# A minibinder against the archaeal ribonuclease VapC

A proline sat in a loop of the target, the archaeal ribonuclease VapC, with a lysine and a glutamate just before it and two strand leucines just after. This mix of nonpolar surface and charge lay opposite an 83-residue helical minibinder.

Target sequence: MIIDSNFLIDILNNDSNAVKKLEELKERKEPLLLAPGVLYELYSGTESEKEITRIENELNQAELTPAIEKEAARIRKKLTAEGKPISSIDYLIAGTARHLNEKILTRDEHFKRIEELKVEEF

Starting binder: PSVDEFMALINAASTEEEVVSVIERILAEHGEELTENSRYMLEALIVRLQSGELTVEFVKHQVRAVLRNLRRLLRQAEEAANQ

Every complex was predicted, and every effect on binding was computed rather than measured.

In the starting model, the binder's third helix laid Tyr40 and Met41 against that proline, target Pro31. Binder Asn37 and Ser38 hydrogen-bonded to target Asn60, and binder Arg48 formed a salt bridge with target Glu102. From the fourth helix, Phe58, Arg68 and Arg72 reached the target's Leu100, Glu63 and Asn57, respectively. Each trial made one or two swaps in the best design so far, the incumbent, and was judged against it.

## Trial 1: Serine in place of Glu53

Predicted binding, given serine in place of Glu53, stayed level. The glutamate, in a binder loop, had hydrogen-bonded to target Asn101, whereas the shorter serine only grazed target Glu102. The binder shifted, giving up Thr35's contacts with target Glu58 while Arg48 found a salt bridge to target Glu30. The exchange apparently came out even, and the swap was not kept.

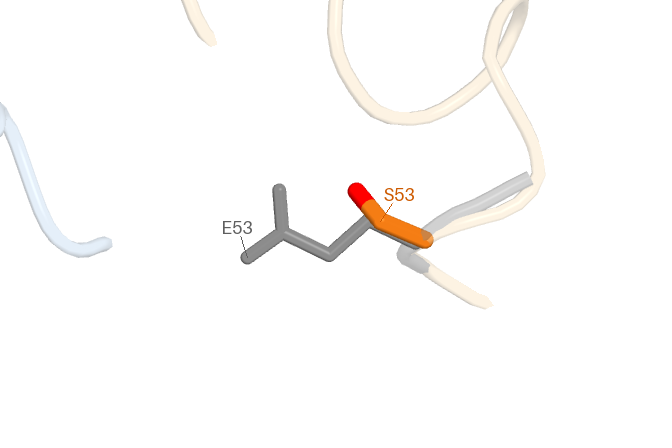
Serine (orange) in place of Glu53 (gray), with the old binder laid onto the new pose and no target residue (blue in other close-ups) near enough to draw. Here and below, any dashes link polar atoms that lie close in one sampled model; the text counts only contacts that most of the models share.

## Trial 2: Glutamate in place of Ser38, phenylalanine in place of Tyr40

The variant with glutamate in place of Ser38 and phenylalanine in place of Tyr40 lost predicted strength and was dropped. The serine had bonded to target Asn60, and the tyrosine had rested on target Lys29 and Pro31. No reliable pose emerged, so neither swap could be singled out.

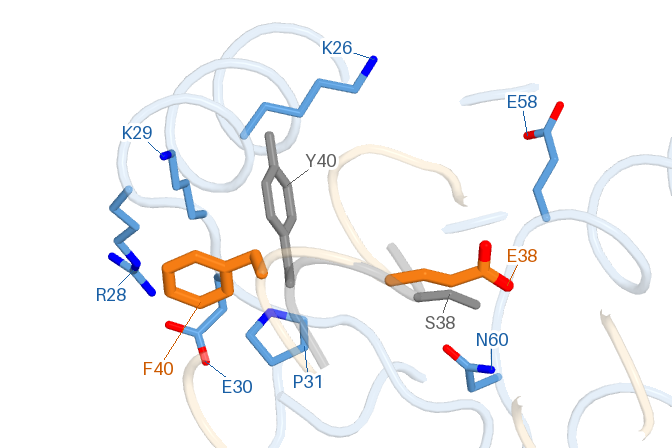
Glutamate in place of Ser38 and phenylalanine in place of Tyr40, laid onto the earlier pose near target Lys29, Pro31, Glu58 and Asn60.

## Trial 3: Glutamine in place of Glu53

With glutamine in place of Glu53, modelled binding held level, and the incumbent stayed. The neutral amide found no lasting partner, and both this residue and binder Arg48 lost their hydrogen bonds to target Asn101. Those bonds seemed to contribute little.

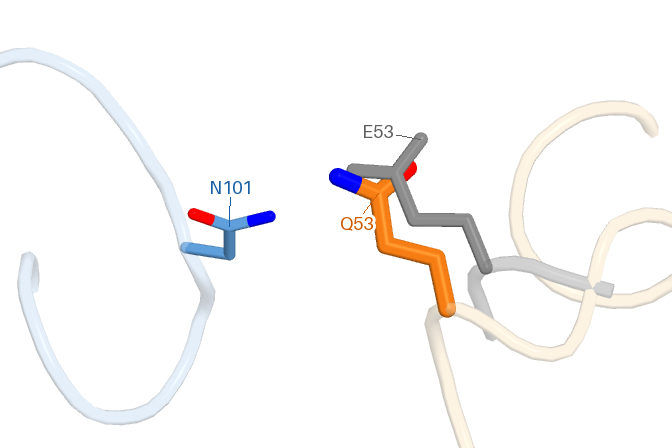
Glutamine in place of Glu53, beside target Asn101.

## Trial 4: Tyrosine in place of Asn37, phenylalanine in place of Tyr40

Computed binding, given tyrosine in place of Asn37 and phenylalanine in place of Tyr40, was about the same. Tyr37 kept the packing against target Leu59 but lost the asparagine's hydrogen bonds to target Asn60 and the Leu32 backbone. Phe40 lay against target Lys26 and Lys29, suggesting that a ring could serve there without a hydroxyl. Neither swap was retained.

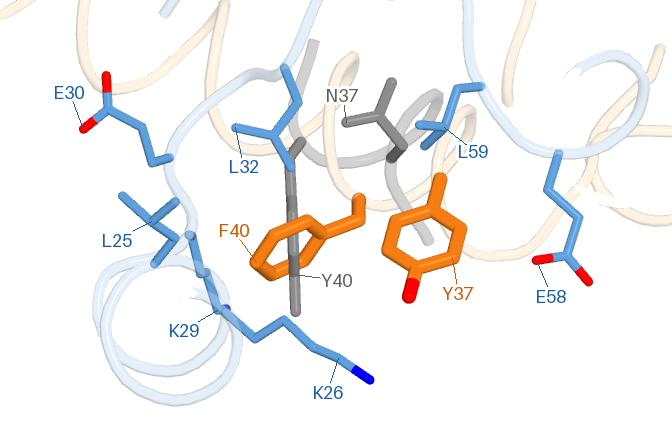
Tyrosine in place of Asn37 and phenylalanine in place of Tyr40, near target Lys26, Lys29, Leu32 and Leu59.

## Trial 5: Asparagine in place of Thr35, tyrosine in place of Phe58

The variant with asparagine in place of Thr35 and tyrosine in place of Phe58 matched the incumbent's predicted strength without displacing it. The binder's loop residue moved its hydrogen bond from the backbone of target Glu58 to that of Asn57. The tyrosine covered target Leu100 as the phenylalanine had, so both swaps traded like for like.

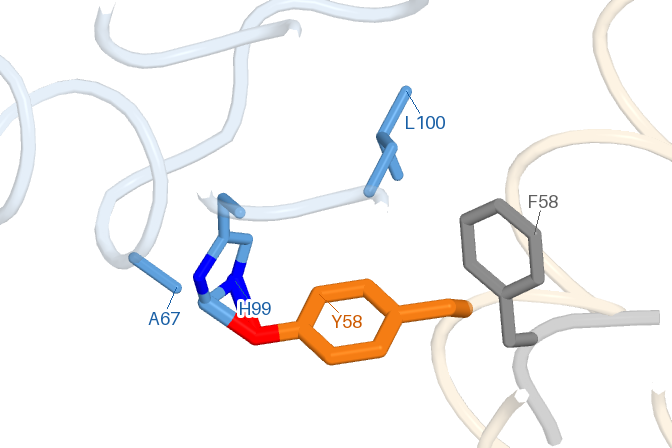
Tyrosine in place of Phe58, with target Ala67, His99 and Leu100.

## Trial 6: Serine in place of Glu53, glutamine in place of Val66

With serine in place of Glu53 and glutamine in place of Val66, predicted binding fell, and the pair was discarded. The variant could not be placed with confidence. Since the serine alone had been neutral, suspicion fell on the glutamine or the combination, although Val66, on the fourth helix, had only brushed target Asn60.

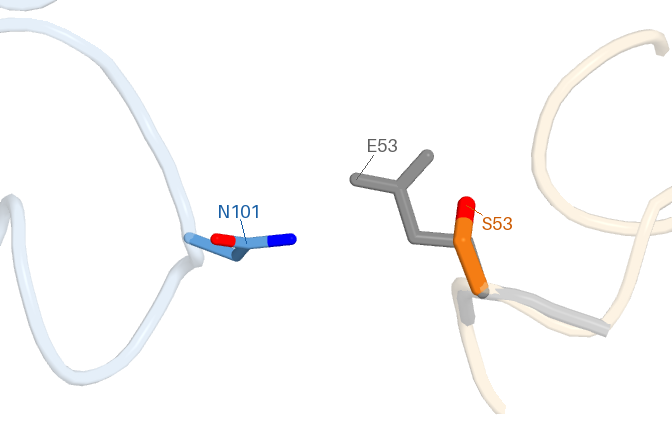
Serine in place of Glu53, laid onto the earlier pose beside target Asn101.

## Trial 7: Aspartate in place of Ser38

Modelled binding, given aspartate in place of Ser38, stayed level. The short carboxylate preserved the hydrogen bond to target Asn60. Elsewhere, binder His61 gained a bond to target Glu63, while binder Asn37 and Gln76 lost bonds to target asparagines. The starting design remained the incumbent.

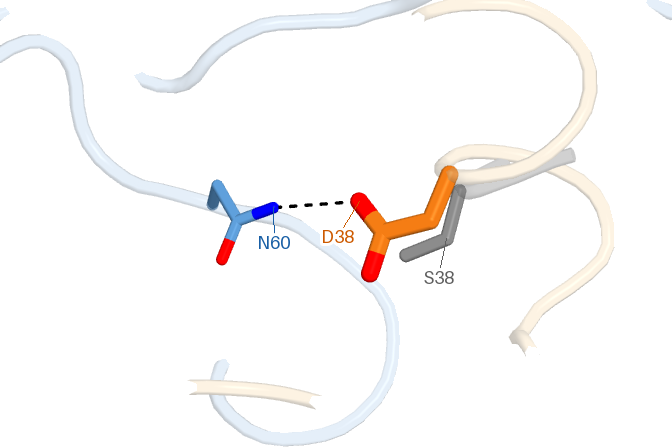
Aspartate in place of Ser38, next to target Asn60.

## Trial 8: Glutamine in place of Asn37

The variant with glutamine in place of Asn37 gained predicted strength and became the incumbent. The asparagine had engaged target Leu32, Leu59 and Asn60, yet the glutamine, one methylene longer, held no steady contact. Instead the binder moved, bringing its Leu45 onto target Pro31 and its Met41 and Arg48 to target Glu30, the arginine through a salt bridge. The gain probably arose from this new seating, although a partly similar shift in trial 1 had brought none.

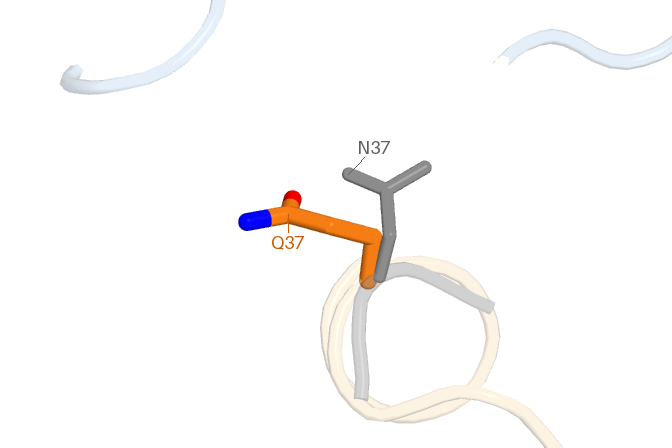
Glutamine in place of Asn37, with the old binder laid onto the new pose and no target residue near enough to draw.

## Trial 9: Histidine in place of Ser38

With histidine in place of Ser38, computed binding was level, and the swap was left behind. In this pose both side chains merely skimmed target Asn60. Binder Met41 and Leu45 left target Pro31, but binder Leu54 moved onto it, perhaps compensating.

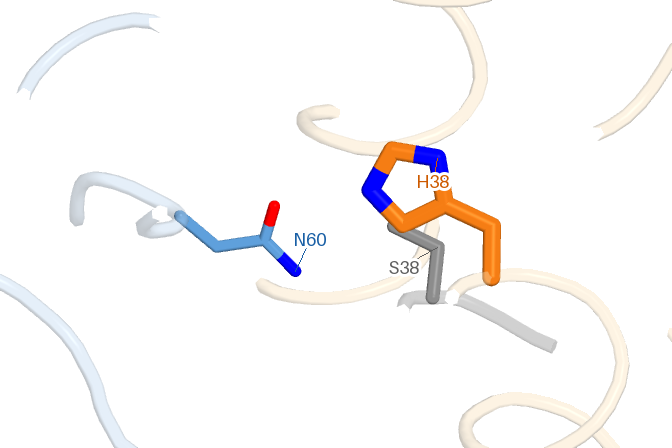
Histidine in place of Ser38, near target Asn60.

## Trial 10: Asparagine in place of Gln37, lysine in place of Arg72

Predicted binding, given asparagine in place of Gln37 and lysine in place of Arg72, dropped, so the incumbent stood. The restored asparagine scarcely reached target Glu58. The lysine kept a hydrogen bond to target Asn57 but lost the arginine's packing there. Undoing the earlier gain might have been enough to explain the decline, leaving the lysine's share uncertain.

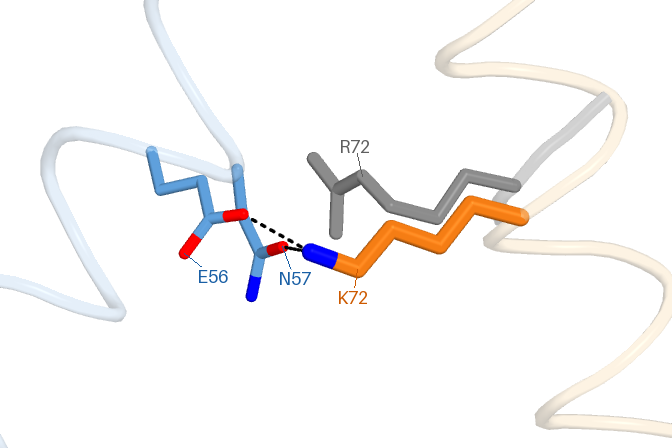
Lysine in place of Arg72, with target Glu56 and Asn57.

## Trial 11: Lysine in place of Arg48

The variant with lysine in place of Arg48 lost a great deal of modelled strength and was rejected. From the third helix, the arginine had bonded to the backbone of target Arg28, paired with Glu30 and leaned on Pro31. Lysine kept only the proline contact. Positive charge alone seemed insufficient, probably because an amine cannot span several partners as a broad guanidinium group can.

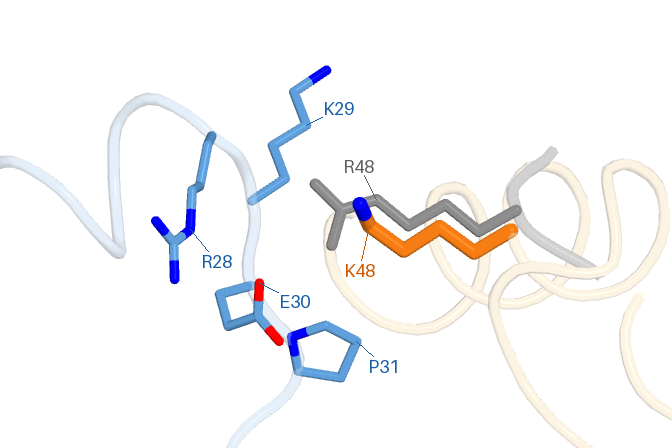
Lysine in place of Arg48, facing target Arg28, Lys29, Glu30 and Pro31.

## Trial 12: Valine in place of Met41, glutamate in place of Val66

With valine in place of Met41 and glutamate in place of Val66, predicted binding stayed level, and neither was adopted. The short valine lost the methionine's packing against target Glu30 and Pro31. Meanwhile Glu66 hydrogen-bonded to target Asn60, as did binder Gln62 and Asn69. These polar gains may have offset the lost packing.

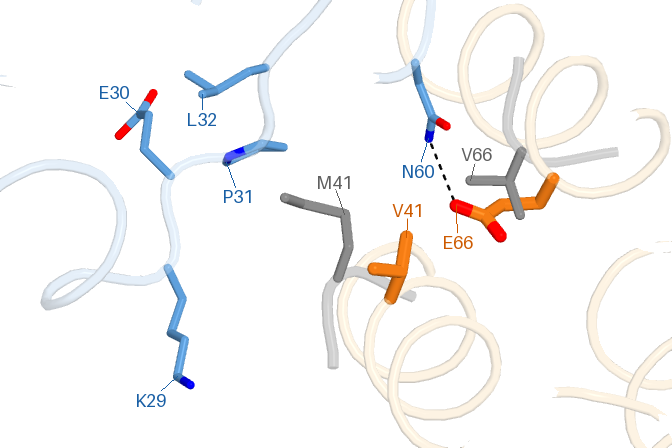
Valine in place of Met41 and glutamate in place of Val66, near target Glu30, Pro31 and Asn60.

## Trial 13: Glutamate in place of Arg48, tyrosine in place of Phe58

Computed binding, given glutamate in place of Arg48 and tyrosine in place of Phe58, dropped, and the pair was set aside. Glu48 kept none of the arginine's contacts. Tyr58 stayed on target Leu100 and bonded to Glu102, but lost the phenylalanine's contacts with Pro31 and Leu33. Reversing a charge near target Glu30 was a plausible cause, though it was not tested alone.

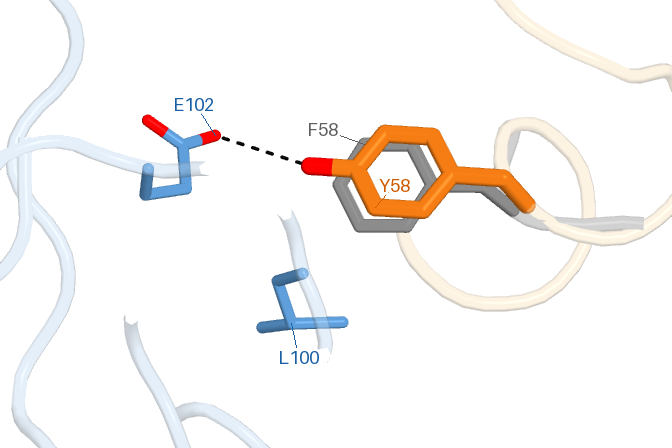
Tyrosine in place of Phe58, with the old binder laid onto the new pose near target Leu100 and Glu102.

## Trial 14: Serine in place of Arg72

The variant with serine in place of Arg72 lost predicted strength against the incumbent, which stayed. Serine appeared too short to reproduce the arginine's hydrogen bond and packing with target Asn57. Binder Arg48 also lost its salt bridge to target Glu30, so the cost may not have been purely local.

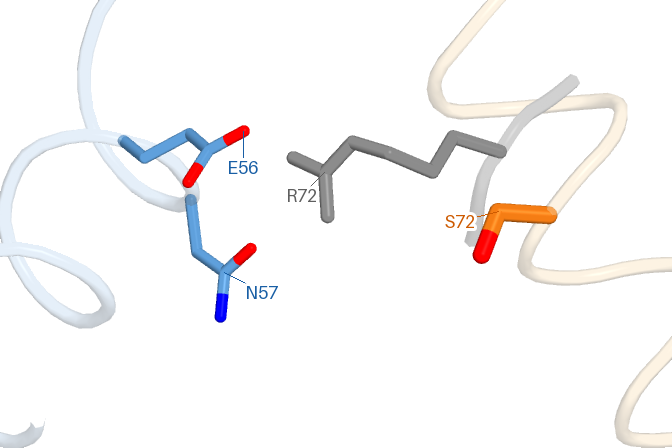
Serine in place of Arg72, near target Glu56 and Asn57.

## Trial 15: Glutamate in place of Gln62

With glutamate in place of Gln62, modelled binding fell, and the swap was dropped. This fourth-helix glutamine had bonded to the backbone of target Leu32 and packed against Leu33. Glutamate, similar in shape but lacking the amide's hydrogen-bond donor, lost both contacts and sat near target Glu102, where the like charges presumably repelled.

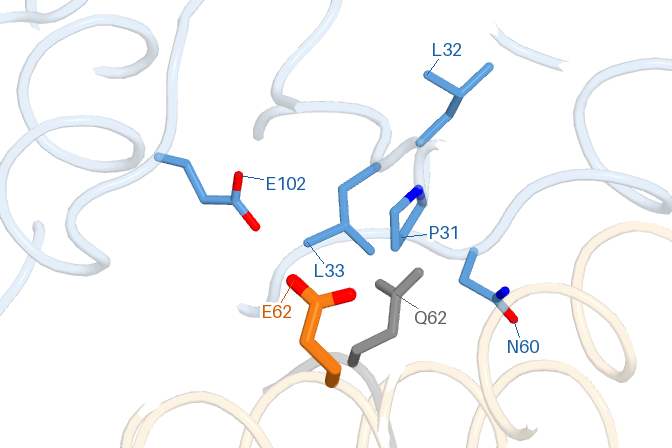
Glutamate in place of Gln62, with target Leu32, Leu33 and Glu102.

## Trial 16: Isoleucine in place of Met41

Predicted binding, given isoleucine in place of Met41, dropped sharply, and methionine was retained. Its flexible chain had lain across target Glu30 and Pro31, whereas isoleucine only grazed Asn60. A side chain branched near the backbone seemed unable to reach that surface. Valine had also missed it, but with a second swap that may have hidden the cost.

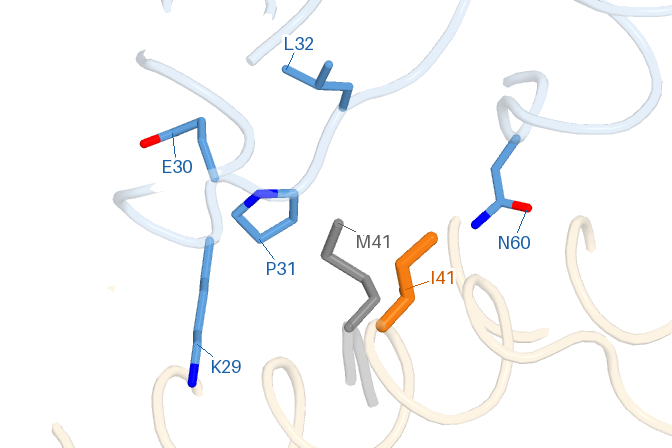
Isoleucine in place of Met41, near target Glu30, Pro31 and Asn60.

## Trial 17: Alanine in place of Leu45, asparagine in place of Arg72

The variant with alanine in place of Leu45 and asparagine in place of Arg72 gained greatly in predicted strength, and both swaps were carried forward. The leucine had touched target Pro31 and the arginine target Asn57, but neither smaller replacement made a lasting contact. The binder shifted again, restoring Thr35's hold on target Glu58 and breaking Arg48's salt bridge to target Glu30. Removing bulk from both helices may have allowed a better fit, though the contacts did not explain so large a gain or credit either swap.

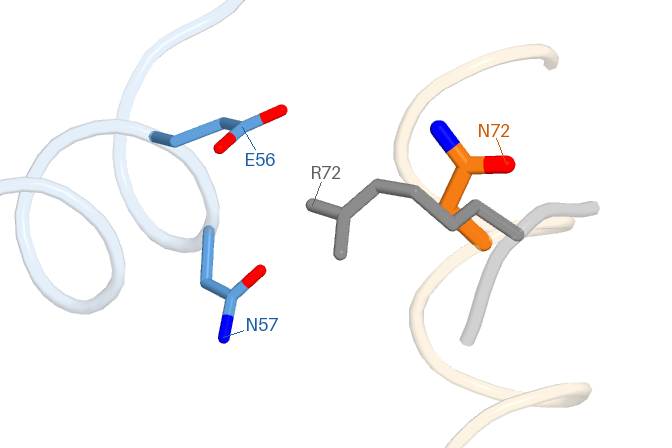
Asparagine in place of Arg72, with target Glu56 and Asn57.

## Trial 18: Glutamate in place of Tyr40

With glutamate in place of Tyr40, computed binding fell steeply, and the swap was rejected. The ring had rested on target Lys29 and Pro31, and without it no dependable pose was found. An acid might seem a natural partner for lysine, but this patch apparently needed a broad surface against the lysine's hydrocarbon stem.

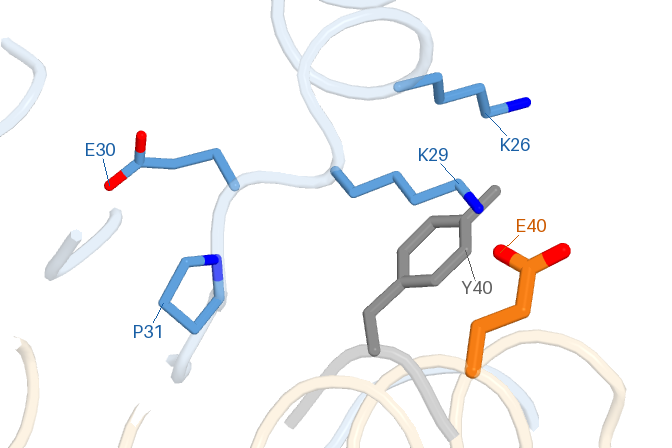
Glutamate in place of Tyr40, near target Lys26, Lys29, Glu30 and Pro31.

## Trial 19: Tryptophan in place of Tyr40, glutamine in place of Phe58

Predicted binding, given tryptophan in place of Tyr40 and glutamine in place of Phe58, rose, and both were kept. The larger ring lay against target Lys26 and Lys29, where tyrosine had met Lys29 and Pro31. Gln58 preserved the packing against target Leu100 and added a hydrogen bond to the His99 backbone, which a phenyl ring could not offer. Binder Met41 also gained contact with target Asn60, and binder Arg48 with the backbone of target Asn101. Either swap, or both, could have supplied the gain.

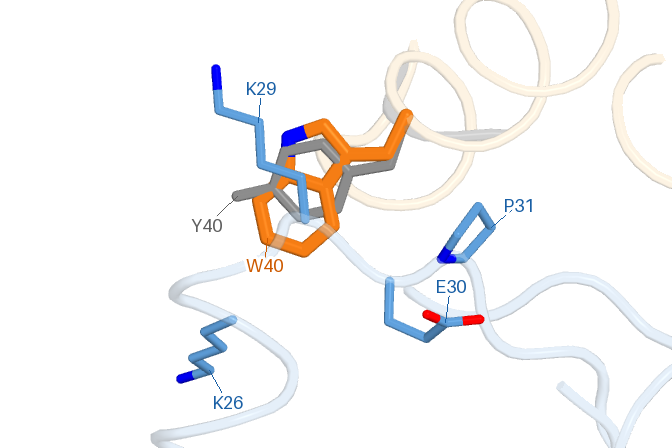
Tryptophan in place of Tyr40, near target Lys26, Lys29, Glu30 and Pro31.

## The resulting design

The best design was that of trial 19, which carried Gln37, Trp40, Ala45, Gln58 and Asn72. It was predicted to bind far better than the start, with a confidently modelled interface.

Final binder: PSVDEFMALINAASTEEEVVSVIERILAEHGEELTEQSRWMLEAAIVRLQSGELTVEQVKHQVRAVLRNLRNLLRQAEEAANQ

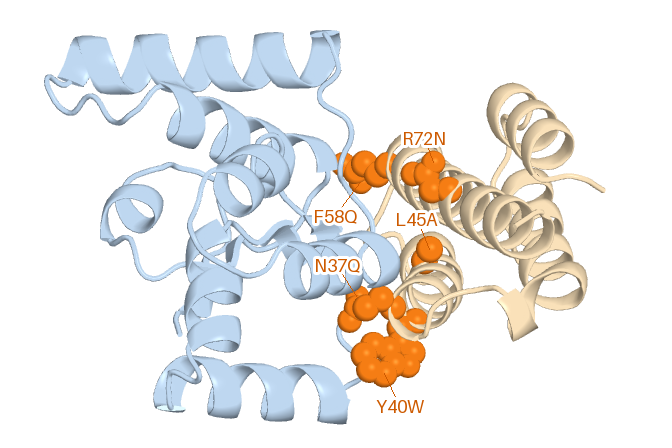
The whole final complex, with the target pale blue, the binder pale orange and the side chains that differ from the start as orange spheres.

## What this target wanted from a binder

On the binder's third helix, the predictions favored an aromatic ring at position 40 against the target's lysines, and a flexible methionine at 41 over target Pro31 and Leu33. They favored arginine at 48, which paired with target Glu30 or Glu102 depending on the pose. Glutamine was preferred at 37, where it eventually bonded to the backbone of target Glu30 and Leu32.

Along the fourth helix, the favored interface was largely polar. Binder Gln58 met target His99 and Leu100, binder Gln62 bonded to target Glu102, and binder His61 and Arg68 held target Glu63. Alanine at 45 with asparagine at 72 was supported only as a pair, as was tryptophan at 40 with glutamine at 58. Single swaps at binder positions 38 and 53 made little difference.

The predictions argued against glutamate at binder positions 40 and 62, and against serine at 72. They also warned against trusting conservative swaps around the target's proline loop, where isoleucine in place of Met41 and lysine in place of Arg48 were among the costliest changes.